The target was a fibronectin type-III domain of mouse receptor-type tyrosine-protein phosphatase delta. The site covered several of its strands and adjoining loops, a surface of mixed charged, polar and hydrophobic side chains.

Target sequence: FAKNFHVKAVMKTSVLLSWEIPENYNSAMPFKILYDDGKMVEEVDGRATQKLIVNLKPEKSYSFVLTNRGNSAGGLQHRVTAKTAPD

Starting antibody Fv: VH: EVQLLESGGGLVQPGGSLRLSCAASGFTIDDYSISWVRQAPGKGLEWVSSISWGFGSTYYADSVKGRFTISRDNSKNTLYLQMNSLRAEDTAVYYCARADPDYLFDDRGFAVWGQGTTVTVSS VL: QAVLTQPASLSASPGASASLTCTLRSGIDVGDYVIYWYQQKPGSPPQYLLRYLMDSYKQQGSGVPSRFSGSKDASANAGILLISGLQSEDEADYYCMIANPSVRVFGGGTKLTVL

Binder residues carry H: for the heavy chain or L: for the light chain, and residues without a prefix belong to the target. Numbering is sequential along each chain and follows no antibody scheme. All structures were computed, so every effect on binding is a prediction and not a measurement.

## Step 1: L:Asp32

Changing L:aspartate 32 to glutamine was predicted to weaken binding greatly. In CDR-L1, the aspartate had rested against Lys12, Thr13 and Ser14, hydrogen bonding to their backbone and to both hydroxyl groups. The variant could not be placed reliably on the target. Glutamine is longer and neutral, and probably could not reproduce that network, so the starting design stayed.

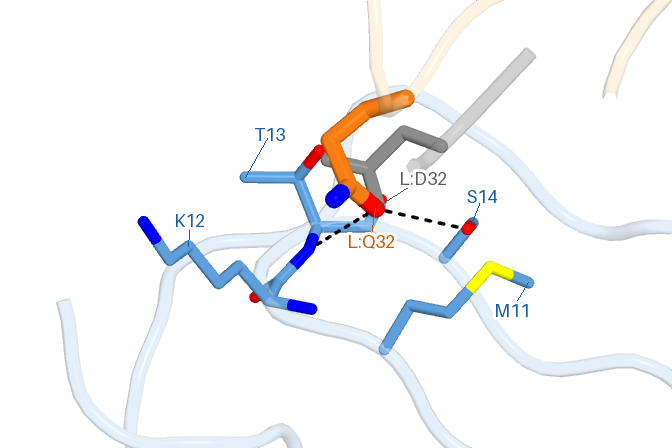
L:aspartate 32 (gray) to glutamine (orange), with target residues Met11, Lys12, Thr13 and Ser14 in blue. Each close-up shows one of several predicted models, with close polar atoms joined by dashes; the text follows the consensus of the predictions, so the two can differ.

## Step 2: H:Trp53

With H:tryptophan 53 changed to methionine, the design ranked lower and was set aside. This CDR-H2 tryptophan had lain across Pro30, Glu43, Val44 and Asp45. The variant's position on the target was uncertain, but a thin, flexible side chain was plausibly a poor substitute for the broad indole ring.

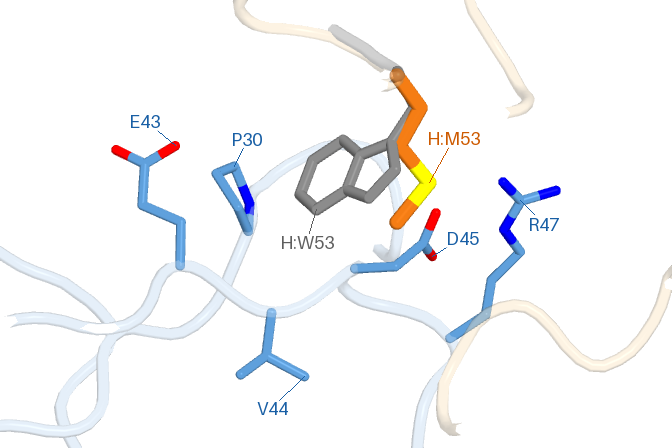
H:tryptophan 53 to methionine, overlaid on the earlier pose near Pro30, Glu43, Val44 and Asp45.

## Step 3: L:Asp32

The change of L:aspartate 32 to glutamate was expected to hurt badly and was dropped. The negative charge remained, yet no dependable binding arrangement emerged. Together with the glutamine result, this suggested that the hydrogen bonds to Lys12, Thr13 and Ser14 depended on aspartate's short reach, since both replacements add a methylene group.

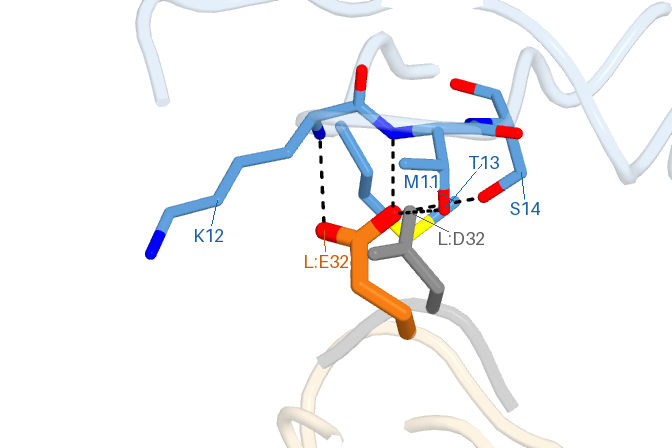
L:aspartate 32 to glutamate, beside Met11, Lys12, Thr13 and Ser14.

## Step 4: L:Gly31

Taking L:glycine 31 to aspartate was predicted to be highly damaging. The CDR-L1 glycine had only grazed Met11, and the variant had no trustworthy placement, so contacts did not explain the loss. The loop may have needed glycine's small size or backbone freedom to position neighboring L:Asp32. Glycine was kept.

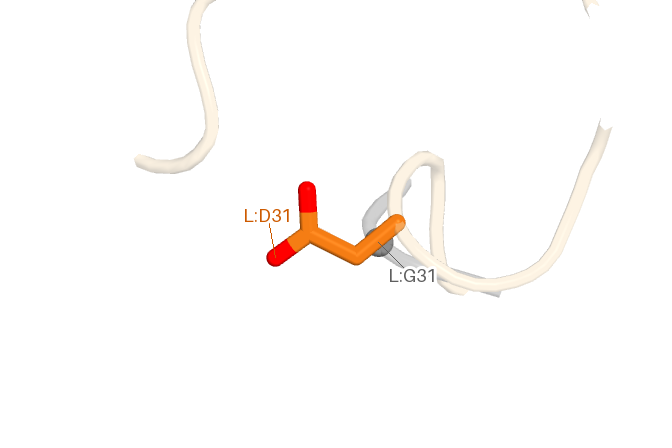
L:glycine 31 to aspartate, with no target residue near enough to be drawn.

## Step 5: L:Leu53

Binding was predicted to diminish sharply on changing L:leucine 53 to aspartate. The CDR-L2 leucine had made a hydrophobic contact with the target's Leu52, whereas the variant's bound position was unresolved. Holding a carboxylate against a nonpolar group likely cost hydration without supplying a polar partner. The best design so far kept its leucine.

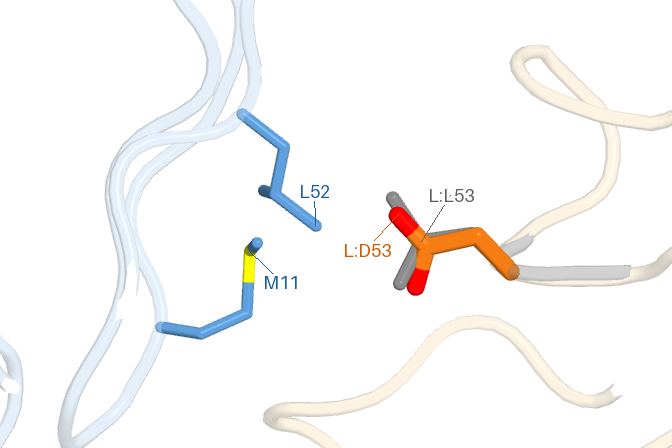
L:leucine 53 to aspartate, superimposed on the earlier pose beside Met11 and Leu52.

## Step 6: L:Pro101

Changing L:proline 101 to arginine was predicted to strengthen binding. From CDR-L3, proline had scarcely reached Glu42 and Val54. Arginine formed a salt bridge with Glu42 and a hydrogen bond to Tyr35, while L:Tyr33 gained contact with Val54. The long, positive side chain apparently engaged polar partners that proline could not, and this became the best design so far.

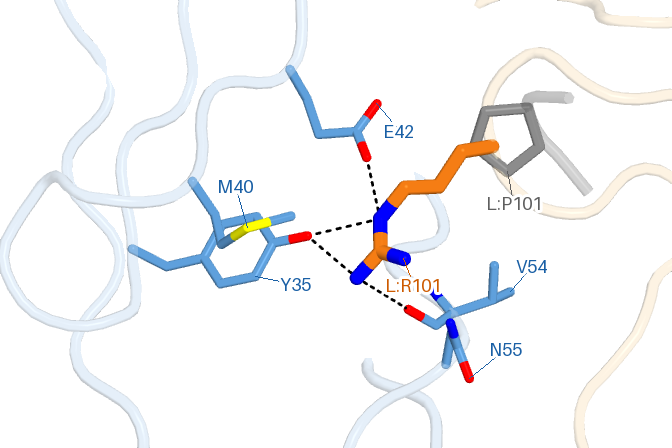
L:proline 101 to arginine, among Tyr35, Met40, Glu42 and Val54.

## Step 7: H:Phe105

The change of H:phenylalanine 105 to leucine was predicted to be tolerated, with no clear gain. In CDR-H3, phenylalanine had brushed Ala48 and Gln50, and leucine brushed only Gln50. Exchanging two hydrophobic groups probably mattered little with so little contact in either model. Phenylalanine remained.

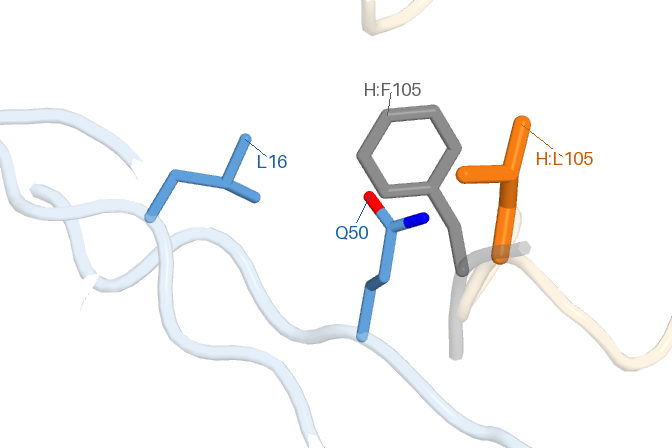
H:phenylalanine 105 to leucine, near Leu16 and Gln50.

## Step 8: H:Trp53

A variant taking H:tryptophan 53 to lysine ranked far lower and was discarded. Tryptophan had covered Pro30, Val44 and Asp45, but lysine made only glancing contact with Asp45. The backbone hydrogen bond from H:Asp31 to Arg47 also disappeared, as did the packing of L:Asp32 against Ser14 and L:Tyr33 against Val54. New contacts from L:Arg101 to Met40 and the Val41 backbone did not compensate. As with methionine, losing the flat ring seemed the likely cause.

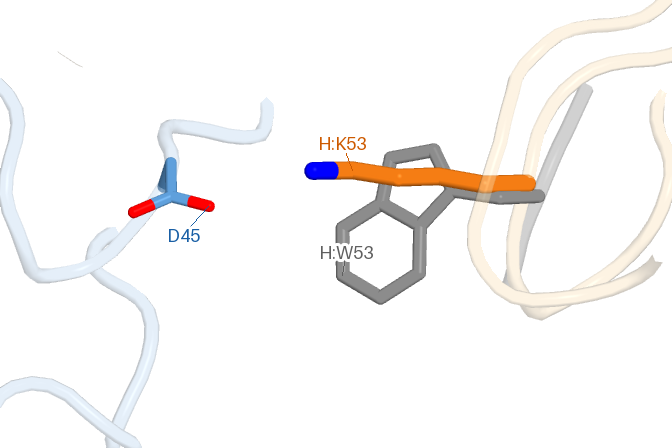
H:tryptophan 53 to lysine beside Asp45, with the earlier binder overlaid on the new pose.

## Step 9: H:Asp106

Converting H:aspartate 106 to methionine was predicted to weaken binding severely. This CDR-H3 aspartate had formed a salt bridge with Lys51. Methionine instead leaned against Asp45 and Ala48, and H:Pro101 picked up contact with Arg47. The added packing appeared to be worth much less than the charge pair, and aspartate was retained.

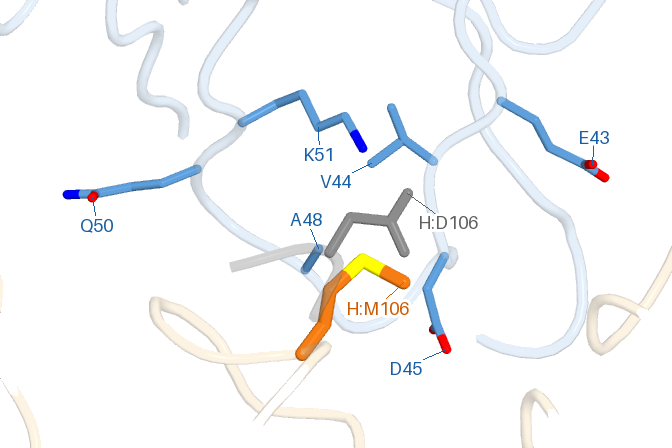
H:aspartate 106 to methionine, with Val44, Asp45, Ala48, Gln50 and Lys51.

## Step 10: H:Leu104

The change of H:leucine 104 to aspartate was expected to help and was carried forward. In the preceding design, this CDR-H3 leucine had shared a backbone-to-backbone hydrogen bond with Gln50. Aspartate only skimmed Ala48, Thr49 and Gln50, so the contacts did not account for the gain. An effect on loop shape or solvent exposure was possible.

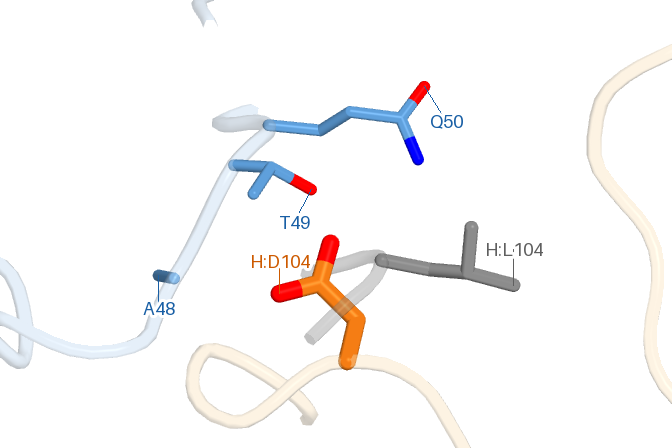
H:leucine 104 to aspartate, alongside Ala48, Thr49 and Gln50.

## Step 11: H:Phe105

With H:phenylalanine 105 changed to tyrosine, the design ranked about level with the best design so far and did not replace it. Phenylalanine had lightly touched Ala48, while tyrosine settled against Asp45 and Arg47. More contact brought no evident benefit, which agreed with the leucine result in suggesting a permissive position.

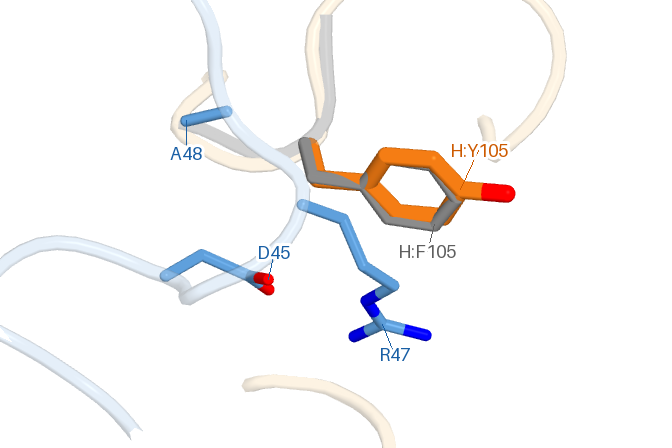
H:phenylalanine 105 to tyrosine, near Asp45, Arg47 and Ala48.

## Step 12: L:Tyr57

Taking L:tyrosine 57 to phenylalanine was predicted to boost binding, and the change was kept. Both rings sat against Leu16 and Gln50 from CDR-L2, so no new partner explained the result. Removing the hydroxyl may have made the ring easier to bury beside nonpolar Leu16.

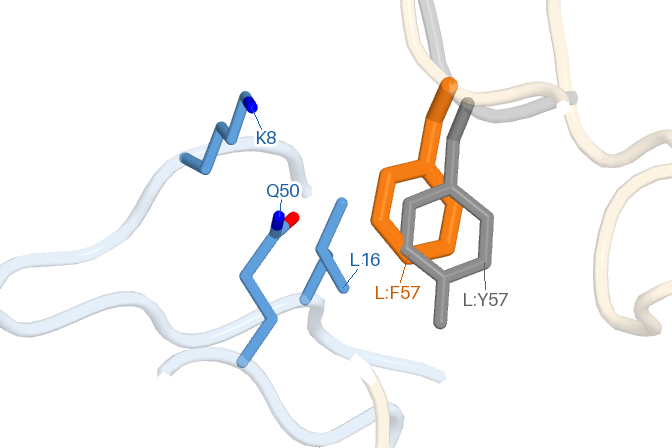
L:tyrosine 57 to phenylalanine, with Lys8, Leu16 and Gln50.

## Step 13: L:Arg101

The design ranked much lower after changing L:arginine 101 to threonine. Threonine could hydrogen bond to Glu42, but gave up arginine's salt bridge and packing there, along with the bond to Tyr35. Elsewhere, H:Phe105 gained contact with Asp45 and Arg47, and H:Arg108 bonded to the Leu52 backbone, without making up the difference. Length and positive charge again appeared important, and arginine stayed.

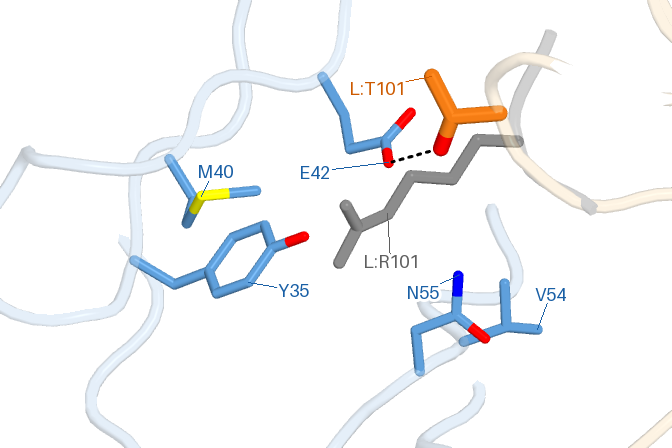
L:arginine 101 to threonine, among Tyr35, Met40, Glu42 and Val54.

## Step 14: L:Phe57

Changing L:phenylalanine 57 to methionine was expected to hurt and was not adopted. Methionine still met Leu16 and Gln50. Meanwhile, H:Phe105 gained contact with Leu16, H:Arg108 was no longer near the like-charged Lys51, and L:Asp32 lost its packing against Lys12. These mixed shifts gave no clear explanation, though a rigid, nonpolar ring may have fitted better than a flexible chain.

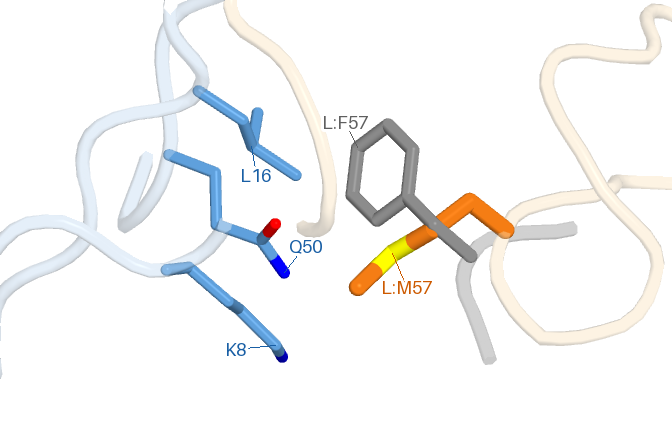
L:phenylalanine 57 to methionine, beside Lys8, Leu16 and Gln50.

## Step 15: H:Tyr103

The change of H:tyrosine 103 to arginine was predicted to be advantageous and joined the best design so far. The CDR-H3 tyrosine had rested on Arg47 and made a backbone-to-backbone hydrogen bond with Thr49. With arginine, the backbone partner became Ala48, and the new positive charge sat close to Arg47. That pairing would normally repel, so side-chain contacts did not explain the gain. The shifted backbone pairing may have contributed.

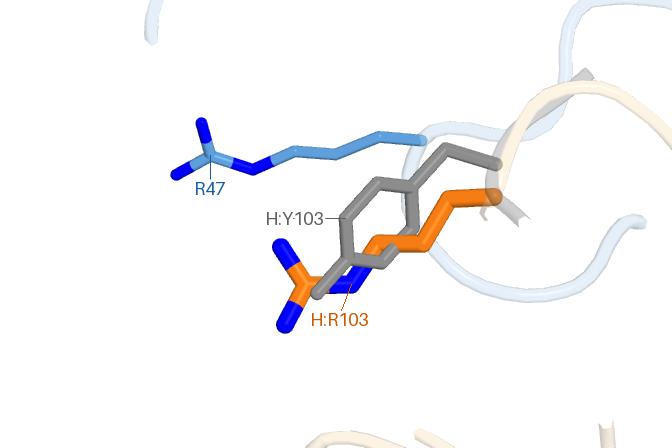
H:tyrosine 103 to arginine, next to Arg47.

## Step 16: H:Ser33

Converting H:serine 33 to glycine left predicted binding essentially unchanged. The CDR-H1 serine had been at the edge of contact with Asp45, and glycine had no consistent target partner. The hydroxyl seemed to contribute little, and the change was not carried forward.

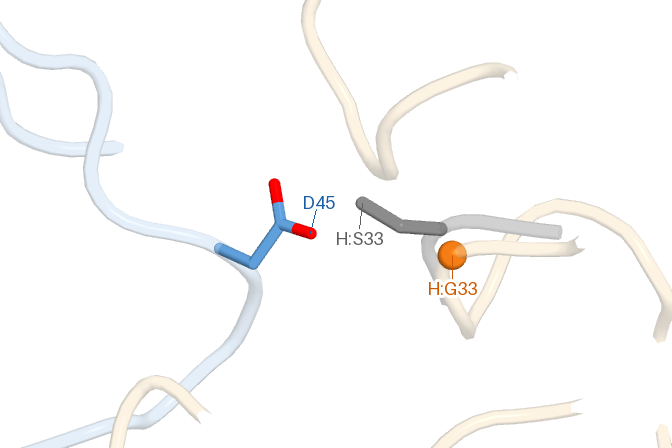
H:serine 33 to glycine, near Asp45.

## The resulting design

The best design overall came from step 15 and ranked far higher than the start, with a confidently modeled interface. It combined L:proline 101 to arginine, H:leucine 104 to aspartate, L:tyrosine 57 to phenylalanine and H:tyrosine 103 to arginine.

Final sequence: VH: EVQLLESGGGLVQPGGSLRLSCAASGFTIDDYSISWVRQAPGKGLEWVSSISWGFGSTYYADSVKGRFTISRDNSKNTLYLQMNSLRAEDTAVYYCARADPDRDFDDRGFAVWGQGTTVTVSS VL: QAVLTQPASLSASPGASASLTCTLRSGIDVGDYVIYWYQQKPGSPPQYLLRYLMDSFKQQGSGVPSRFSGSKDASANAGILLISGLQSEDEADYYCMIANRSVRVFGGGTKLTVL

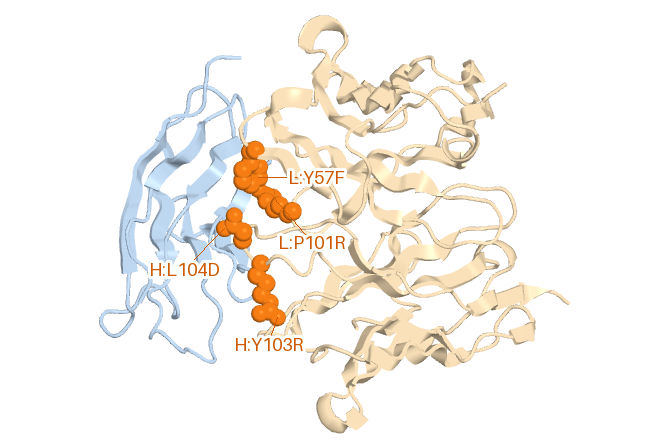
The final complex, with the target pale blue, the binder pale orange and side chains differing from the start as orange spheres.

## What the predictions favored

The predictions favored closely matched charged groups at three positions: a short carboxylate at L:Asp32 for the segment from Lys12 to Ser14, a long positive side chain at L:Arg101 for Glu42 and Tyr35, and an acid at H:Asp106 for Lys51. For packing, they preferred a broad aromatic ring at H:Trp53 over Pro30 and Asp45, a hydrophobic group at L:Leu53 against Met11 and Leu52, and a ring without a hydroxyl at L:Phe57 beside Leu16 and Gln50.

In CDR-H3, H:Arg103 and H:Asp104 were preferred for less clear reasons. In the final model their backbones paired with the target from Ala48 to Gln50, so loop geometry may have mattered more than side-chain partners. H:Phe105 accepted leucine or tyrosine, and H:Ser33 accepted glycine.

The predictions argued against lengthening L:Asp32, putting aspartate in place of L:Gly31 or L:Leu53, trading H:Trp53 or L:Phe57 for flexible chains, and giving up the salt bridges to Glu42 or Lys51, even when new contacts appeared elsewhere.